Client: The target is copper resistance protein C from Skermanella aerolata: MRGWIMALGLLAMIGLTGQAEAHAKLREASPAEGIVKSAPAEVIVTFTEALEPKFSKIEVTDSKGQRVDQGTAQAVPGEPARLAVALKPLAAGTYKVTWRVVSVDTHRSEGSYQFTVAP

My starting binder is a nanobody: QVQLQESGGGLVQPGGSLRLSCAASGSISNLKSFGWYRQAPGKQREPVAISFNPDDPLYAEPVKGRFTISRDNAQNKVYLQMNSLKPEDTAVYYCWLRRGGSEPLSWGQGTQVTVSS

Modelled complex:
């Protein structure tokens, strides 16, 4: 019980700790950072806050910096903290996911991670 | 939490202009962000424009180049200048803002904009 109470406290602390620390943060990603066994067809990222998808972007680039995503990230229905973007068929190699998001409570944040598709 | 009141809506012909105002009940000199949403009949609320501190506006694609967000700290007002209005801009427009100091997001009550001949 105390563990999930601390998680609830973190959500409350985001609302109570001041505006500088209430940025949406990457909570989980599919594919996750690291090596994946097969080429994903999409990137799905989940944040700690609900997002404004029309002001938020996800870009995926290969090792040469070329875009491999297929357009604008889409909100996942019923899951306002999640964005998805389709990918072109991927070869083995390393890819960088870059995100720039705006939360519904109007905070901006950005970041990146990498995943590698095994041969 | 600051109170917000929108004004400046109304009926306008296609191609016309309107300037929406949003009066805040307190100082906005420490704004973190502010913006406008709209909701058309039968549609979900959608974002129109957002600006951050320092001013760095983003616009929804349908309004880019036609709408301009701004603020006047001395008068405690936020604005939306709407030019080249189209029937698809018909909606209730809501302002919102977030001030510094851990204040929650504040919303206005909305103002109707109708673009029709």
């Amino acid at each position: 019980m105390r563990g999930w109470i601390m998680a609830l406290g973190l959500l409350a602390m985001i609302g109570l700790t001041g505006q500088a620390e209430a940025h949406a943060k990457l909570r989980e990603a599919s594919p996750a950072e690291g090596i994946v066994k097969s080429a994903p067809a999409e990137v799905i990222v989940t944040f700690t806050e609900a997002l404004e998808p029309k002001f938020s972007k996800i870009e995926v680039t290969d090792s040469k910096g070329q875009r491999v995503d297929q357009g604008t990230a889409q909100a996942v229905p019923g899951e306002p903290a999640r964005l998805a973007v389709a990918l072109k068929p991927l070869a083995a190699g390393t890819y960088k996911v870059t995100w720039r998001v705006v939360s519904v409570d109007t905070h901006r944040s950005e970041g990146s991670y990498q995943f590698t598709v095994a041969p | 939490q600051v109170q917000l009141q929108e004004s400046g809506g109304g009926l306008v012909q296609p191609g016309g202009s309107l300037r929406l105002s949003c009066a805040a009940s307190g100082s906005i000199s420490n704004l973190k962000s502010f913006g406008w949403y709209r909701q058309a009949p039968g549609k979900q609320r959608e974002p129109v424009a957002i600006s951050f501190n320092p001013d760095d506006p983003l616009y929804a694609e349908p309004v880019k180049g036609r709408f301009t967000i701004s603020r006047d700290n001395a008068q405690n007002k936020v604005y939306l200048q709407m030019n080249s209005l189209k029937p698809e801009d018909t909606a209730v427009y809501y302002c919102w803002l977030r001030r510094g100091g851990s204040e929650p997001l504040s919303w206005g009550q909305g103002t109707q904009v109708t673009v029709s001949s």

Where does it sit?

Consultant: On target strand residues V102, T106, H107 and R108, and loop residues including E52, K54, F55 and D105. Numbering runs sequentially along each chain, without an antibody scheme. All structures and shifts in binding here are computed, with no measurement to confirm them.

Client: Binder I50 touches target F55 and T106, binder R98 meets target D105 and H107, and G101 has no steady partner. Is binding preserved, improved or reduced following I50V, R98S and G101F?

Consultant: Predicted binding is reduced. No reliable pose emerges, and the blame can't be divided.

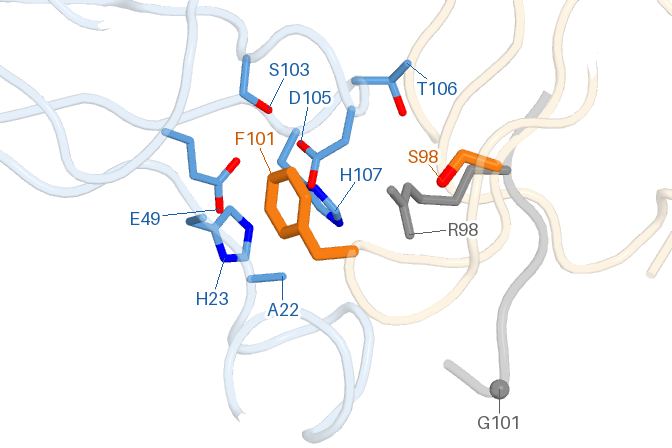
G101F and R98S overlaid on the earlier pose near target H23, D105 and H107, with old side chains gray, new ones orange and target residues blue. Only one of the repeated predictions is pictured each time, with dashes for its possible hydrogen bonds; some don't hold up in repeat predictions, and the text doesn't count them.

Client: F52 in CDR2 rests against target V102 and R108. Does F52A improve recognition?

Consultant: No, modelled recognition worsens, with no dependable pose. Alanine probably can't cover the surface the ring does.

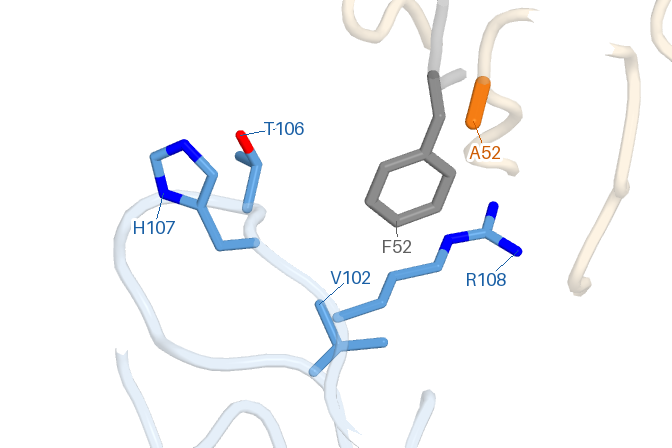
F52A beside target V102 and R108.

Client: Binder L105, like I50, touches target T106, while R98 reaches target D105 and H107. Is the I50W, R98H, L105T variant predicted to bind more strongly?

Consultant: No, apparently more weakly. Its placement is uncertain; tryptophan might crowd the interface, but any of the changes could be responsible.

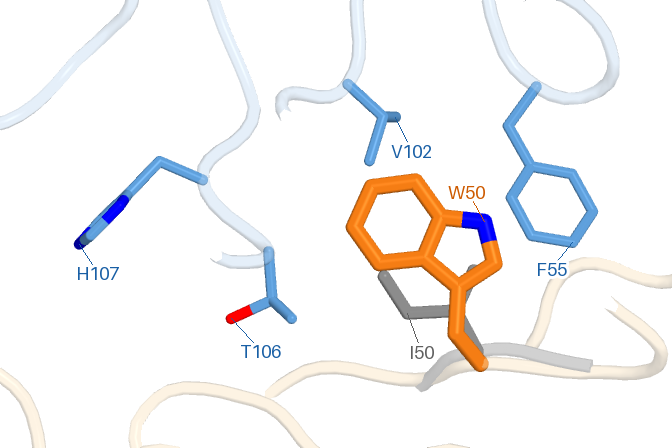
I50W overlaid on the earlier pose near target F55 and T106.

Client: S33 in CDR1 hydrogen-bonds to the backbone and side chain of target T106. Does S33K push affinity up or down?

Consultant: Down, by prediction, without a convincing pose. Lysine is probably too long for serine's close polar fit.

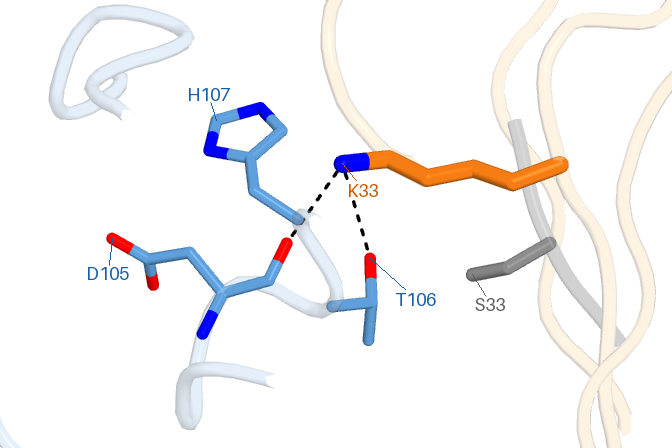
S33K beside target D105, T106 and H107.

Client: R98 in CDR3 hydrogen-bonds to target D105's backbone and lies against H107. How would R98G alone affect engagement?

Consultant: It weakens computed engagement and leaves the pose unresolved. Glycine has no side chain to supply those contacts, and may loosen the loop.

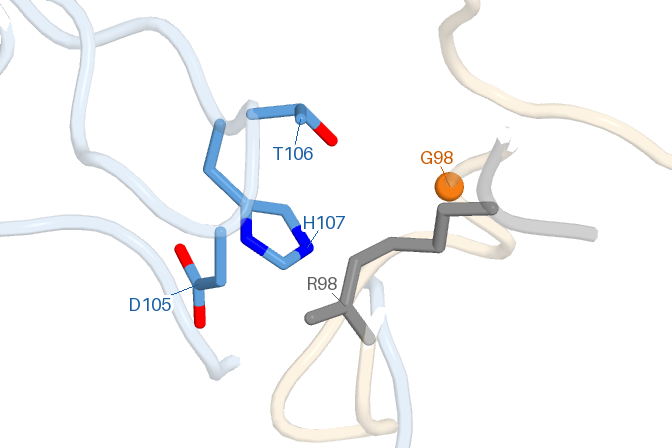
R98G overlaid on the earlier pose near target D105 and H107.

Client: Binder F52 covers target V102 and R108; binder L58 touches target F55, which Y59 grazes. Is F52L with L58I and Y59H an upgrade?

Consultant: No, a predicted downgrade, with no trustworthy pose. Losing the aromatic ring at 52 may contribute, as with alanine.

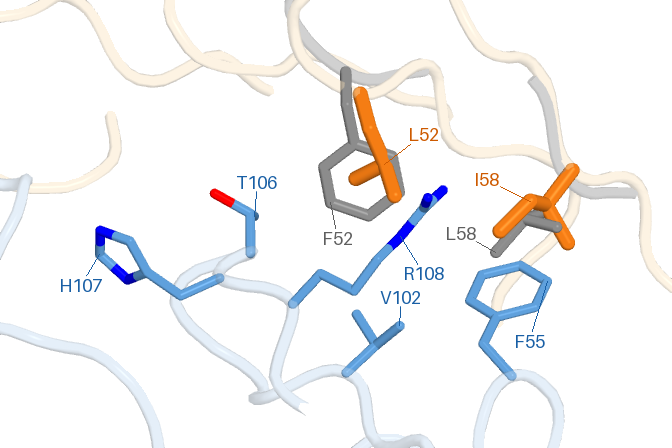
F52L and L58I overlaid on the earlier pose near target F55, V102 and R108.

Client: Binder L58 meets target F55, binder R98 meets target D105 and H107, and S102 has no stable contact. Does binding hold, improve or fall with L58W, R98E and S102D?

Consultant: It is expected to fall. The binder finds no clear placement; reversing the charge at 98 is a plausible but unisolated cause.

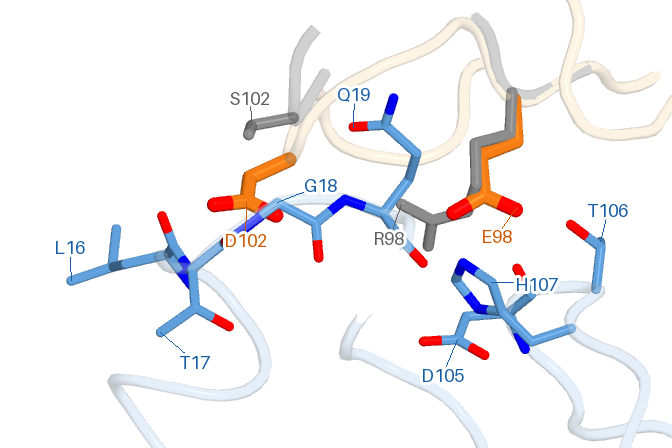
R98E and S102D overlaid on the earlier pose near target Q19, D105 and H107.

Client: L105 in CDR3 leans on target T106. Does L105R confer better recognition?

Consultant: Yes, predicted recognition improves, making this the current lead. Arginine still touches T106 and adds a hydrogen bond to target V104's backbone, probably because its long chain carries a donor within reach.

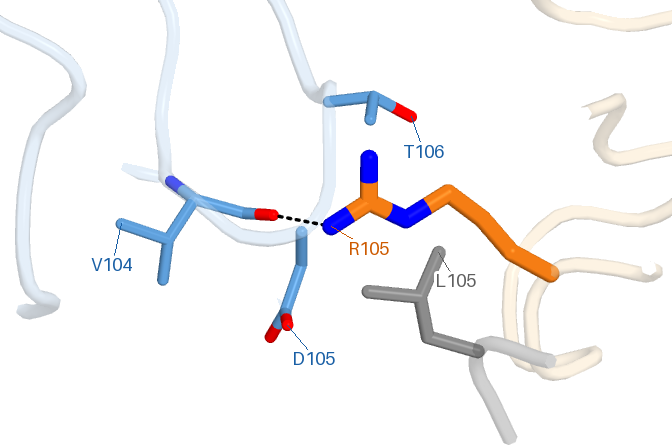
L105R beside target V104, D105 and T106.

Client: In that lead, L58 sits against target F55. Is the L58I variant predicted to bind more strongly?

Consultant: No, it appears to bind more weakly. Isoleucine keeps the F55 contact, but binder S33 loses a hydrogen bond to target T106, perhaps through a shift in seating.

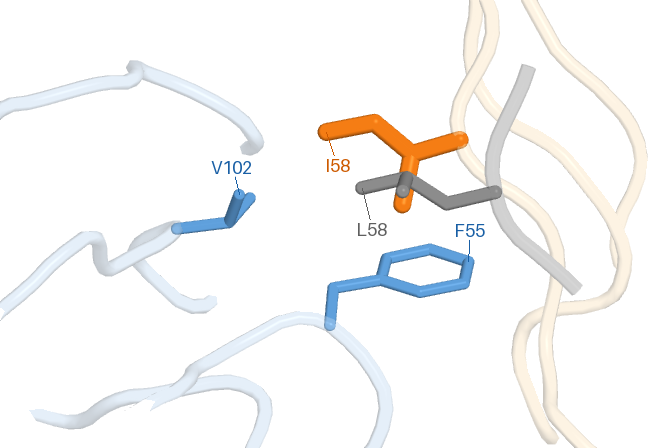
L58I beside target F55 and V102.

Client: Suppose L58I, at that same contact, comes with G100R and P104T, where the binder has no steady partners. Does affinity go up or down?

Consultant: Down, in the model. I58 touches target F55, while neither new CDR3 residue finds a lasting contact that might compensate.

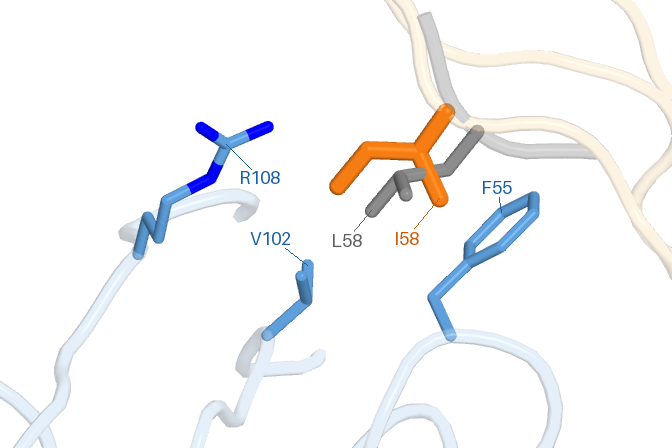
L58I beside target F55, V102 and R108.

Client: Binder S102 makes no consistent contact. What would S102A do to engagement?

Consultant: It leaves predicted engagement about unchanged. Alanine finds no partner either, so the hydroxyl seems dispensable. The current lead keeps serine.

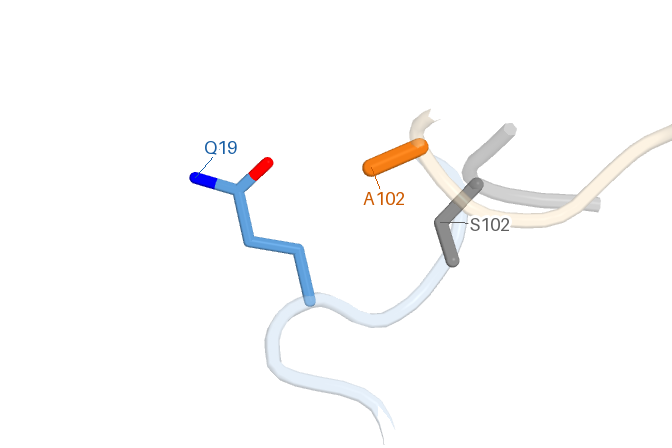
S102A with target Q19.

Client: Binder S33 hydrogen-bonds to target T106, Y59 brushes target K54 and F55, and G101 skims target H107. Are S33D, Y59N and G101L an upgrade?

Consultant: No, a large predicted downgrade, without a credible pose. Aspartate may put an unwelcome charge beside T106, though the other changes could matter too.

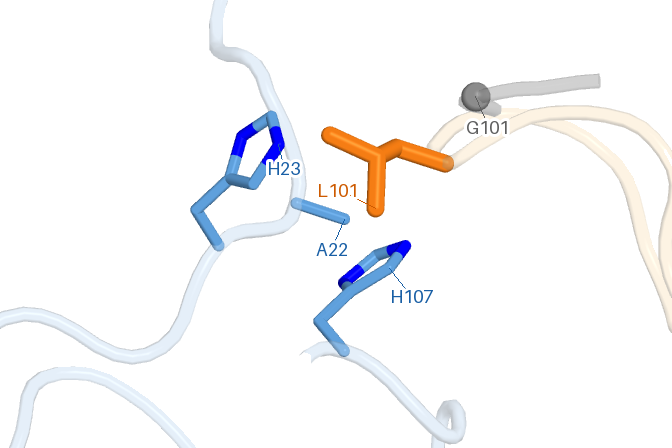
G101L overlaid on the earlier pose near target A22, H23 and H107.

Client: Binder I50 contacts target F55 and T106, F52 covers target V102 and R108, and R105 meets target V104 and T106. Is binding preserved, improved or reduced after I50M, F52K and R105Y?

Consultant: Greatly reduced, by prediction, and the pose is undetermined. Lysine near target R108 may be repelled, and tyrosine may forfeit arginine's backbone bond.

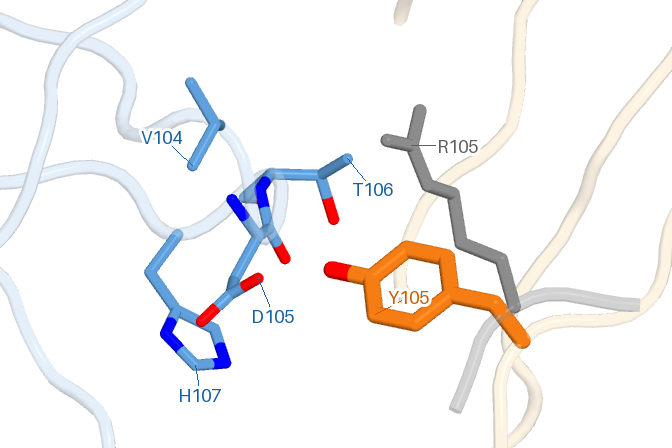
R105Y overlaid on the earlier pose near target V104, D105 and T106.

Client: W96 in CDR3 rests on target T106, binder L58 on target F55, and P104 has no regular partner. Do L58I, W96N and P104T improve recognition?

Consultant: Yes, computed recognition improves, and all three join L105R in the current lead. I58 still touches target F55; N96 and T104 make no steady contact. Binder F52 gains contact with target T106, A60 reaches target F55, and R98 hydrogen-bonds to T106's backbone, while binder Y37 loses its bond to target E52.

Removing the bulky tryptophan may let the binder settle differently. The other changes appear in losing variants, which points to W96N, but it is never tested alone.

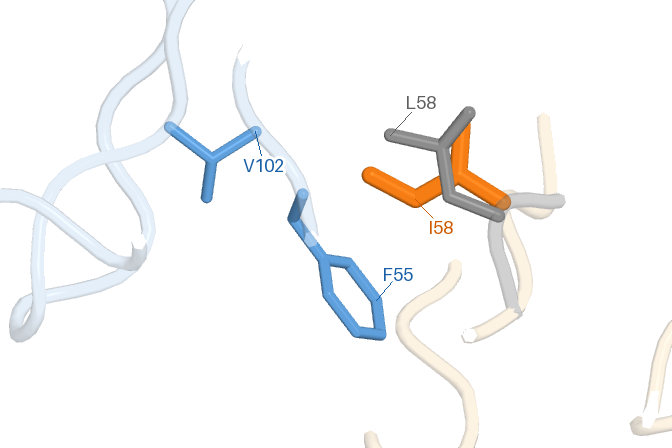
L58I with target F55 and V102.

Client: Binder I50 touches target F55 and T106, F52 spans target V102, T106 and R108, and binder D56 forms a salt bridge with R108. Is the I50S, F52Y, D56L variant predicted to bind more strongly?

Consultant: No, it appears far weaker, with no secure pose. Giving up both the charge pair and nonpolar bulk at 50 is a likely cost, though the effects aren't separable.

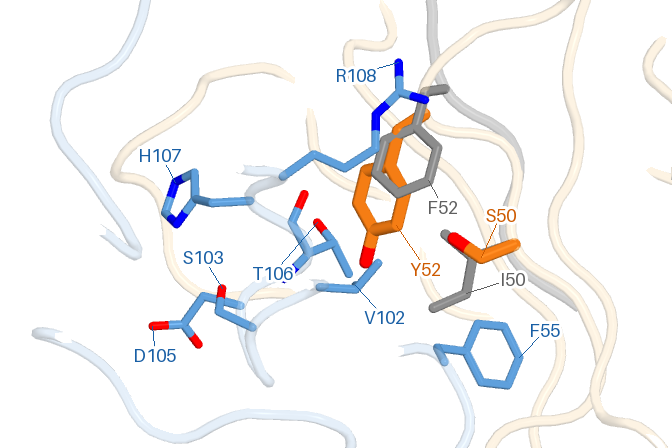
F52Y and I50S overlaid on the earlier pose near target F55, V102, T106 and R108.

Client: Binder R105 hydrogen-bonds to target V104's backbone. Which way does R105P push affinity?

Consultant: Up, according to the prediction, so it is kept. Proline lies against target D105 and T106, and binder E103 gains a backbone hydrogen bond to target H107, while binder I50 and F52 lose touch with T106. Proline's ring may hold CDR3 in a shape worth more than arginine's bond.

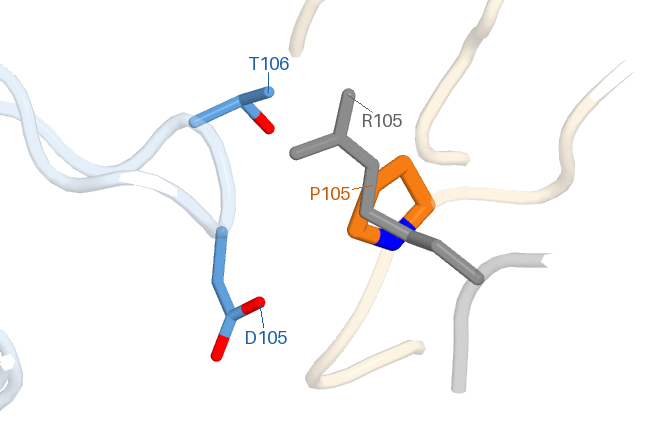
R105P near target D105 and T106, with the old binder overlaid on the new pose.

Client: Which design comes out best overall?

Consultant: The one carrying L58I, W96N, P104T and L105P relative to the start. It is predicted to bind far better, with moderate confidence in its interface: QVQLQESGGGLVQPGGSLRLSCAASGSISNLKSFGWYRQAPGKQREPVAISFNPDDPIYAEPVKGRFTISRDNAQNKVYLQMNSLKPEDTAVYYCNLRRGGSETPSWGQGTQVTVSS

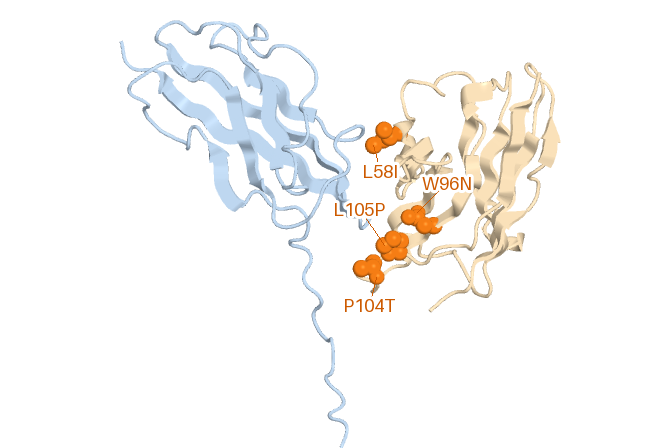
The final complex, with the target pale blue, the binder pale orange and side chains that differ from the start as orange spheres.

Client: What does this target want from a binder?

Consultant: Along target D105, T106 and H107, the predictions favor hydrogen bonds from the binder's small S33, long R98 and E103 backbone. At binder 105, arginine beats leucine, and proline beats arginine in the later background.

They favor aromatic F52 over target V102 and R108, and keep acidic D56 and framework E46 opposite target R108 and K54, respectively. Target F55 takes nonpolar contacts from binder P47, I50, I58 and A60, although I58 succeeds only alongside N96 and T104.

They disfavor lysine at binder 33 and stripping the side chain from 52 or 98. Replacing I50 also looks risky, though that evidence comes only from combined changes.